Q: The target is an HTH cro/C1-type domain-containing protein from Salinarimonas, possibly just one domain of it: MTLKELLGSNVRAARNARGWSQALLAEKAGMAVNSVGRMERGEMGLSFKRIDAVANALDVEPAALFAVEPPVTPTPEKARLLHRIQVLLHRMSEEELLRLMRVVKAVET

The starting binder is an antibody Fv: VH: EVQLVESGGGLVQPDGSLRLSCAVSGYSSISRSNYNWIRQAPGKGLEWVASVSRNGNTNYNPSVKGRITISRDDSKNTFYLQMNSLRAEDTAVYYCARGIRNPWGIPFDVWGQGTLVTVSS VL: DIQLTQSPSSLSASVGDRVTITCRASQSLYSERFNFLNWYQQKPGKAPKLLIYAASALQSGVPSRFSGSGSGTDFTLTISSLQPEDFATYYCQQTLGSSWTFGQGTKVEIK

Co-folded model of the target and the binder:
């Protein structure tokens, strides 16, 4: 993930958590709506002045817009797949699990 | 090291008014935090009431809109909950809590001890 | 409003047991790359204490026997080996959007 992508992702997360449209963020930050969209997609960066404006609009510290923590959680789709796999594994014998482990190791390469 | 202490609770008659205070210590300034009031009726669960951001923006639970106002005074390291037209359902322990807004939300990481508000005639 | 439903409402367990509490949201709490769900512990007569934020991140100073998992609408708090001091009520909370809500709580009693 590039720095522009990290900034864009964190801005979008903070904006969505407030229930704001891109247009509302643009208005509050003094930016064009197109620019908010491009920045959120990681397609453009912002000057330090614009970063301050976006941070103030979202009511976050500027440093929070570059935070990498907490670790990214699985998507709902991946979480459902992991759960379904766990159910299947629970029904397997030890012998079957050992065979499955060898297959999984081969796929990871 | 950050501490929050509520005060101003007590017995109040229906349709009365009460102002709760939350004093913040362990900071040089409260301007960097989001502050919240959460209440808990006797034997019941937690209910978020209101928040005030570092920029002074406020947000309210729809159930209390129009009767309750949150505010902050950074010069006194204190924030407030003004409650008007009080009803029996407002009887609860009122907690103040701090959060710092992040891209992953606003977890409440520091809480006060609570102050009891009783509305009865 | 996003409703959070916890299960079970109460449970009794012995010291050393593995305890699992679920929280189900009426709509997805996953946005961008985060789940907007927190877990709190509240002991009788005390204020709540933050345990888990962002569904799975452990708050500083919280014992490692506590863990959180799930994404979207279904979340789980797990206590891997229940201790006597874990007698408490546990709440999930969502902070997505403008109206933040708590689950109804799960009371954990020690046998």
């Amino acid at each position: 993930m590039t720095l522009k992508e990290l900034l864009g992702s964190n801005v979008r997360a903070a904006r969505n958590a407030r229930g704001w449209s891109q247009a509302l963020l643009a208005e509050k930050a003094g930016m064009a709506v197109n620019s908010v969209g491009r920045m959120e997609r990681g397609e453009m960066g912002l000057s330090f002045k614009r970063i301050d404006a976006v941070a103030n609009a979202l009511d976050v510290e500027p440093a929070a817009l570059f935070a990498v923590e907490p670790p990214v959680t699985p998507t709902p789709e991946k979480a459902r797949l992991l759960h379904r796999i766990q159910v299947l594994l629970h029904r397997m014998s030890e012998e079957e699990l050992l065979r499955l482990m060898r297959v999984v190791k081969a796929v990871e390469t | 090291e950050v501490q929050l202490v509520e005060s101003g609770g007590g017995l109040v008659q229906p349709d009365g008014s009460l102002r709760l205070s939350c004093a913040v210590s362990g900071y040089s300034s409260i301007s960097r935090s989001n502050y919240n009031w959460i209440r808990q009726a006797p034997g019941k669960g937690l209910e978020w009431v209101a928040s005030v951001s570092r920029n002074g923006n406020t947000n309210y639970n729809p159930s209390v809109k129009g009767r309750i106002t949150i505010s902050r005074d950074d010069s006194k390291n204190t924030f407030y909950l003004q409650m008007n037209s009080l009803r029996a359902e407002d009887t609860a322990v009122y907690y103040c809590a701090r959060g710092i807004r992040n891209p992953w939300g606003i977890p409440f990481d520091v809480w006060g001890q609570g102050t009891l508000v009783t509305v009865s005639s | 409003d996003i409703q959070l439903t916890q299960s079970p409402s109460s449970l009794s367990a012995s010291v050393g047991d593995r305890v699992t509490i679920t929280c189900r949201a009426s709509q997805s709490l996953y946005s961008e790359r985060f789940n907007f769900l927190n877990w709190y512990q509240q002991k009788p007569g005390k204020a709540p204490k933050l345990l888990i934020y962002a569904a799975s991140a452990l708050q500083s100073g919280v014992p490692s026997r506590f863990s959180g998992s799930g994404s979207g609408t279904d979340f789980t708090l797990t206590i891997s080996s229940l201790q006597p001091e874990d007698f408490a009520t546990y709440y999930c909370q969502q902070t997505l959007g403008s109206s933040w809500t708590f689950g109804q709580g799960t009371k954990v009693e020690i046998k």

Where do they meet?

A: The site takes in the target's helical stretch from S9 to R18, an acidic patch at D59 and E61, and a proline-rich loop from A67 to P76. Target residues carry no prefix, while H: and L: mark the antibody's heavy and light chains, each numbered sequentially. CDR-H2 faces the acidic patch, CDR-H3 reaches from R18 and V60 across to P70, and the light chain lies along the helical stretch and the loop. All structures and binding changes here are a model's predictions, not measurements.

Q: Each trial is compared with the best design so far, the reference. What does H:P107Y do to the starting design?

A: It is predicted to boost binding, and the variant becomes the reference. Neither proline nor tyrosine at this CDR-H3 position keeps a contact with the target, although H:N34 gains a hydrogen bond to target D59. Replacing a rigid proline may let the loops settle differently.

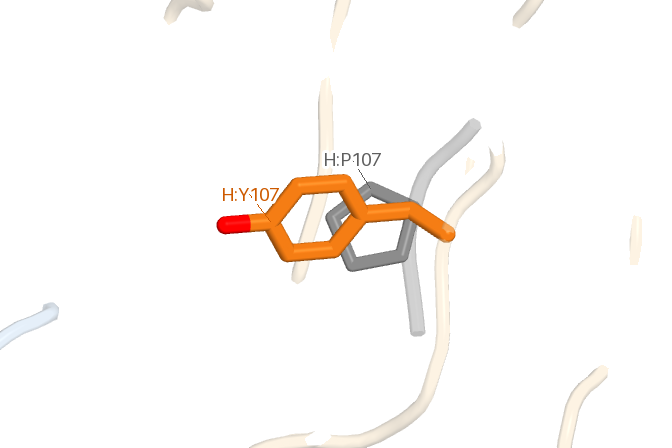
H:P107Y, with the old side chain gray and the new one orange; target residues, blue in close-ups, are too distant to appear here. In every panel, a dashed line is a polar contact in that particular model; the text goes by what most predictions agree on, which may be fewer bonds.

Q: What about L:Y30R, in CDR-L1?

A: Predicted binding is essentially unchanged, so the tyrosine stays. It lies against target T75 and P76 in the starting design but has no lasting contact in the reference, and arginine finds no partner either.

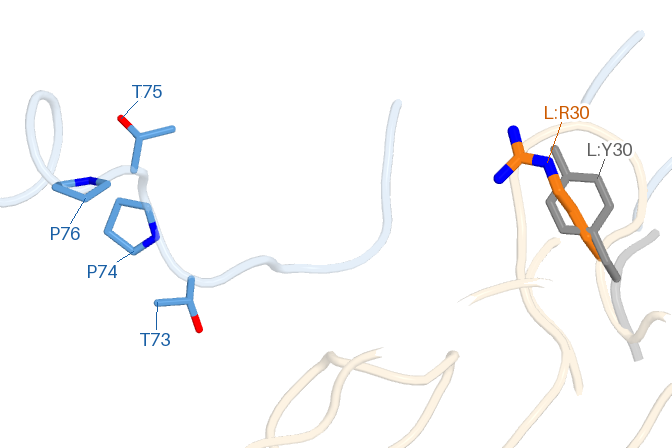
L:Y30R with target T73, P74, T75 and P76.

Q: How does H:N34D fare?

A: Predicted affinity stays about level, and the change is not kept. This CDR-H1 asparagine hydrogen-bonds to target D59, whereas aspartate only grazes it. H:R101 also loses its salt bridge to that residue, but H:S53 and H:N55 gain hydrogen bonds to it, which may compensate.

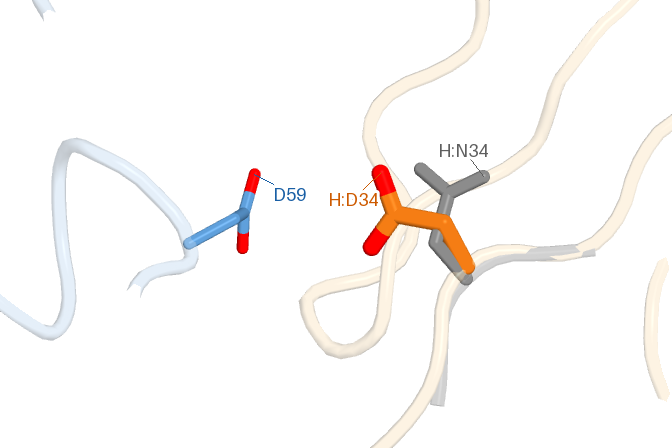
H:N34D near target D59, with the old binder laid onto the new pose.

Q: And H:N59D, in CDR-H2?

A: The variant is predicted to bind more tightly and becomes the reference. The asparagine has no regular contact with the target, while the aspartate just reaches target R18. Elsewhere, H:R54 comes to rest against target D59. A negative charge near R18 plausibly helps, since opposite charges attract even without close packing.

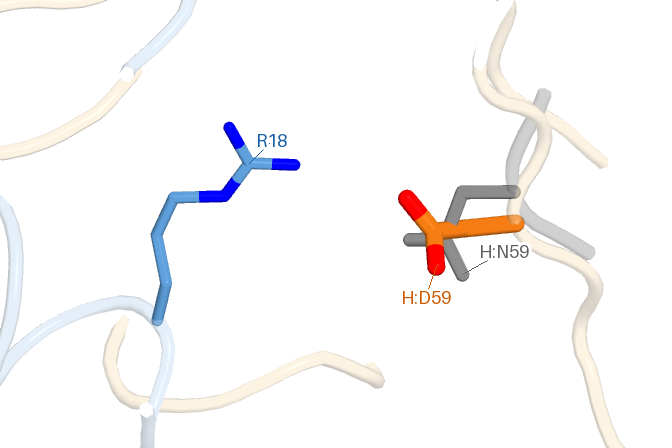
H:N59D with target R18.

Q: What happens with L:W100L?

A: Predicted affinity increases, and this change is carried forward too. Neither side chain at this CDR-L3 position holds on to the target. Elsewhere, H:S53 gains hydrogen bonds to target R18 and D59, and L:R33 bonds to the backbone of target V68, while L:Y30 and L:E32 give up some contacts. The smaller residue may let the loops seat differently, but that is an inference.

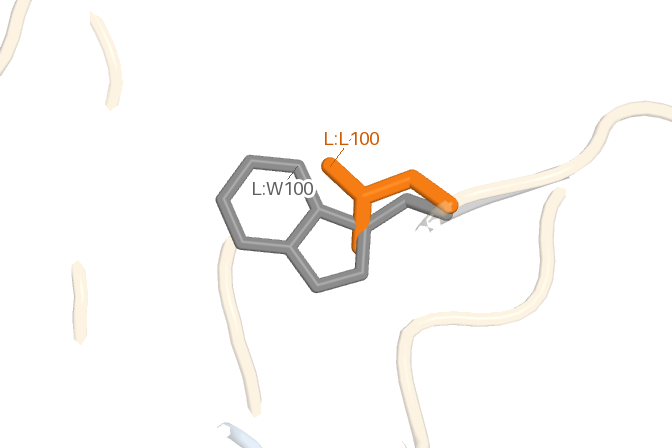
L:W100L, with the old binder laid onto the new pose and no target residue near enough to draw.

Q: What does H:R101V do in CDR-H3?

A: It is predicted to diminish binding, so arginine stays. Although the arginine sits near the like charge of target R18, it packs against R18, D59 and V60 and forms a salt bridge with D59. Valine keeps the packing on target D59 and V60 but cannot pair charges, and H:S53 loses its hydrogen bonds. The arginine's reach and salt bridge seem to outweigh any repulsion.

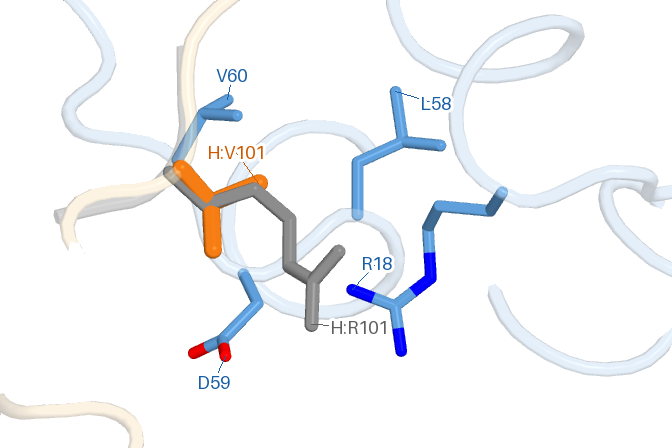
H:R101V with target R18, L58, D59 and V60.

Q: How about L:G97L?

A: This is a poorer predicted binder, and it is set aside. The CDR-L3 glycine makes a backbone-to-backbone hydrogen bond with target A17. Leucine loses that bond and only brushes A17, and the H:S53 hydrogen bonds go as well. Glycine probably permits a close approach or a backbone shape that leucine cannot match.

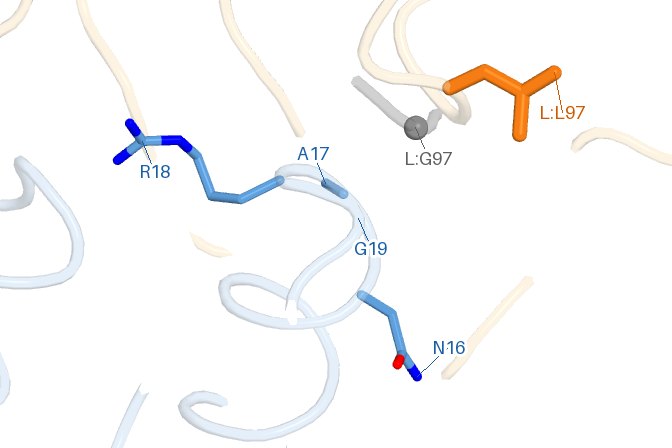
L:G97L with target N16, A17, R18 and G19.

Q: What does H:N34D do on the present reference?

A: Predicted binding is again about the same, and asparagine remains. Its hydrogen bond to target D59 gives way to like charges sitting close together, and the H:R101 salt bridge is lost. New hydrogen bonds may offset this: H:N55 to target D59, H:N57 to target K28 and L:S31 to target N16.

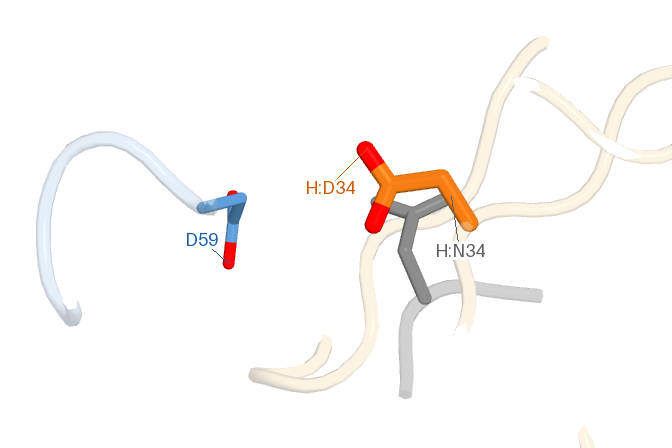
H:N34D with target D59.

Q: And H:N102Q?

A: Predicted affinity hardly moves, so the reference stands. Both amides at this CDR-H3 position merely skim target V60 and A64. Some contacts along the target's proline-rich loop are exchanged for others, with no evident net benefit.

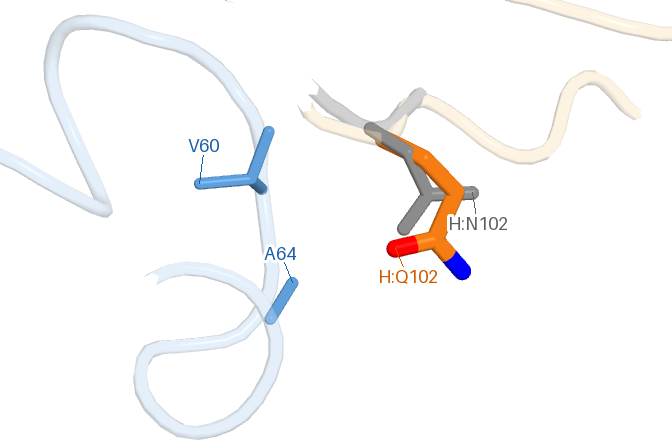
H:N102Q near target V60 and A64, with the old binder laid onto the new pose.

Q: What comes of L:F36V?

A: The variant is predicted to bind about as tightly and is not adopted. The CDR-L1 phenylalanine rests on target A17, a contact the shorter valine does not maintain. Neighbours appear to make up for it: L:S31 and L:L96 engage target N16, and the L:G97 backbone bond moves from target A17 to G19.

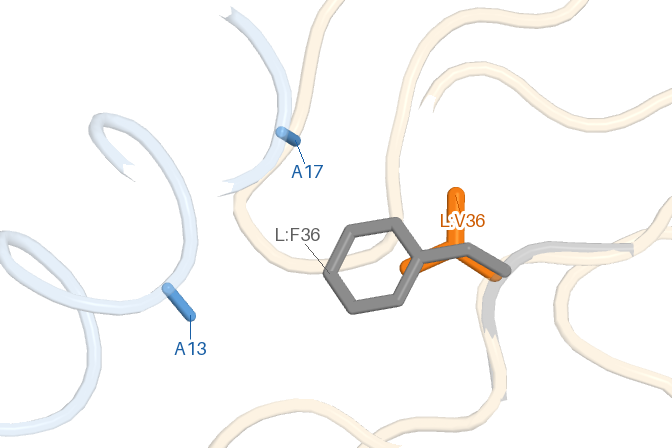
L:F36V with target A13 and A17.

Q: How does H:S53E turn out?

A: Predicted binding is effectively unchanged, and serine stays. This CDR-H2 serine hydrogen-bonds to both R18 and D59 of the target, which carry opposite charges. Glutamate forms a salt bridge with the first but brings a like charge close to the second, so attraction and repulsion may cancel.

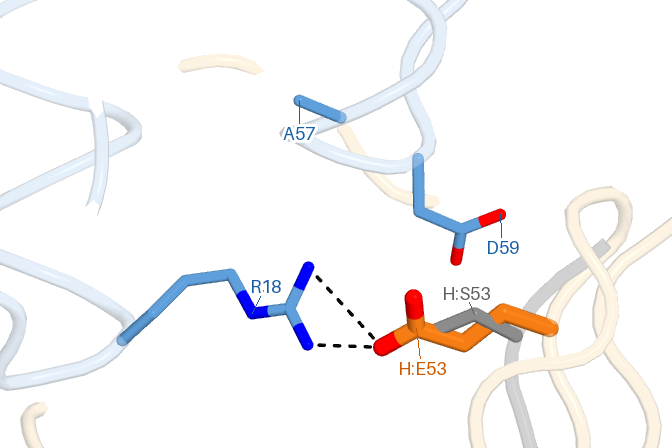
H:S53E with target R18, A57 and D59.

Q: What about H:P103H?

A: The variant is predicted to bind far more weakly and is dropped. The CDR-H3 proline nestles against target N10 and A64. Histidine hydrogen-bonds to N10 and touches A13, A14 and A67, but the binder's pose shifts. H:S53 loses its hydrogen bonds, and H:R54 loses its salt bridge to target D59. Proline's compact, rigid ring probably sets a fit that the rest of the interface depends on, and new local contacts do not replace it.

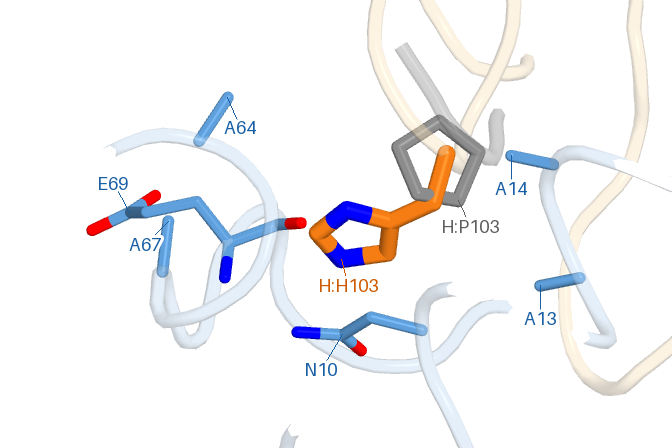
H:P103H with target N10, A13, A14, A64, A67 and E69, the old binder laid onto the new pose.

Q: And L:S98L, in CDR-L3?

A: Predicted affinity is much the same, so the change is not retained. Serine lies at the fringe of target R18 and G19. Leucine packs against G19, but a glycine offers little surface to bury, and H:S53 loses its hydrogen bond to R18.

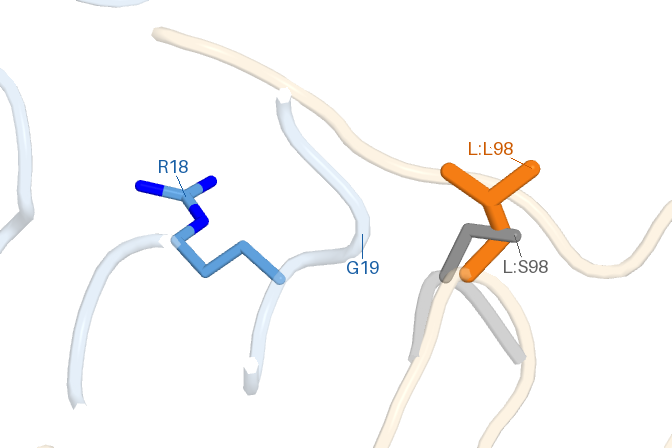
L:S98L with target R18 and G19.

Q: What does L:L58F do?

A: It leaves predicted binding about where it is, and leucine stays. Either side chain at this CDR-L2 position makes only glancing contact with target T73, so the aromatic ring seems to have little to work with.

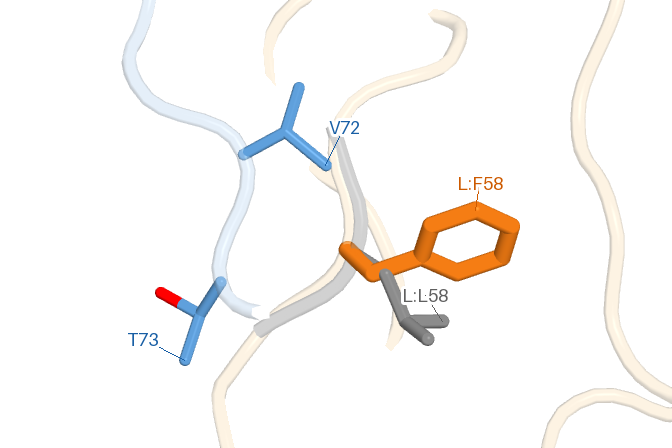
L:L58F with target V72 and T73.

Q: How does L:E32D fare, in CDR-L1?

A: It is a comparable predicted binder, and the reference keeps glutamate. Both acids pack against target R12 and A13 and form a salt bridge with R12. Aspartate adds a hydrogen bond to target N16, without a clear gain.

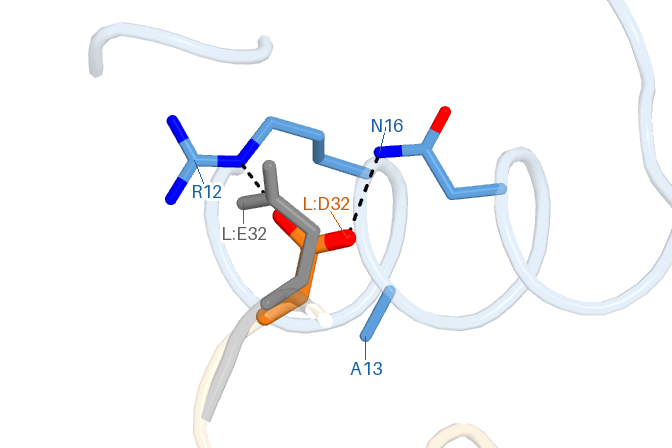
L:E32D with target R12, A13 and N16, the old binder laid onto the new pose.

Q: And L:E32Y?

A: Predicted binding is reduced, so glutamate stays. Tyrosine spreads over target S9, R12, A13 and N16 but cannot form the salt bridge with R12. The H:S53 hydrogen bonds and the H:R54 salt bridge to target D59 also disappear. Since aspartate is tolerated, negative charge appears to matter more here than broad packing.

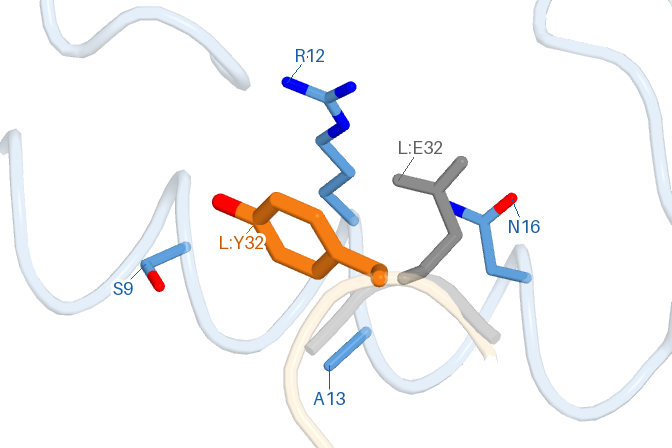
L:E32Y with target S9, R12, A13 and N16, the old binder laid onto the new pose.

Q: Which design is best overall?

A: The one carrying H:P107Y + H:N59D + L:W100L, which is predicted to bind far more tightly than the start: VH: EVQLVESGGGLVQPDGSLRLSCAVSGYSSISRSNYNWIRQAPGKGLEWVASVSRNGNTDYNPSVKGRITISRDDSKNTFYLQMNSLRAEDTAVYYCARGIRNPWGIYFDVWGQGTLVTVSS VL: DIQLTQSPSSLSASVGDRVTITCRASQSLYSERFNFLNWYQQKPGKAPKLLIYAASALQSGVPSRFSGSGSGTDFTLTISSLQPEDFATYYCQQTLGSSLTFGQGTKVEIK

Its interface is modelled with confidence. Of the new residues, only H:D59 engages the target directly, and in this design it forms a salt bridge with target R18.

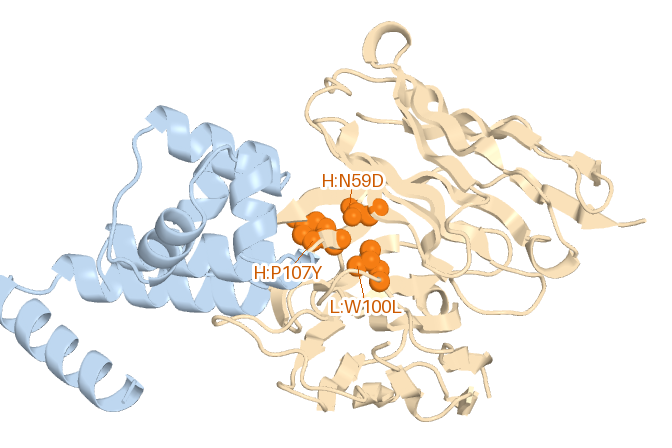
The whole final complex, with the target pale blue, the binder pale orange and the side chains changed by H:P107Y + H:N59D + L:W100L as orange spheres.

Q: What does this target want from a binder?

A: The predictions favor complementary charges. H:R54 and H:R101 meet the target's acidic patch, H:D59 meets target R18, and either acid at L:32 meets target R12. Neutral polar residues at H:N34 and H:S53 add hydrogen bonds around target D59, and the acids tried there bring no advantage.

They also favor compact residues where the fit is close: proline at H:103 against target N10 and A64, and glycine at L:97 against the backbone of target A17. The aromatic H:W104 and L:F34 cover the region around target P70, though no trial tests them. Away from direct contact, tyrosine at H:107 and leucine at L:100 are preferred, probably for how they support the loops.

The predictions argue against adding bulk at H:103 or L:97, and against trading the salt bridges of H:R101 or L:E32 for packing alone. Larger side chains at lightly touching positions, such as H:102, L:58 and L:98, offer no predicted gain.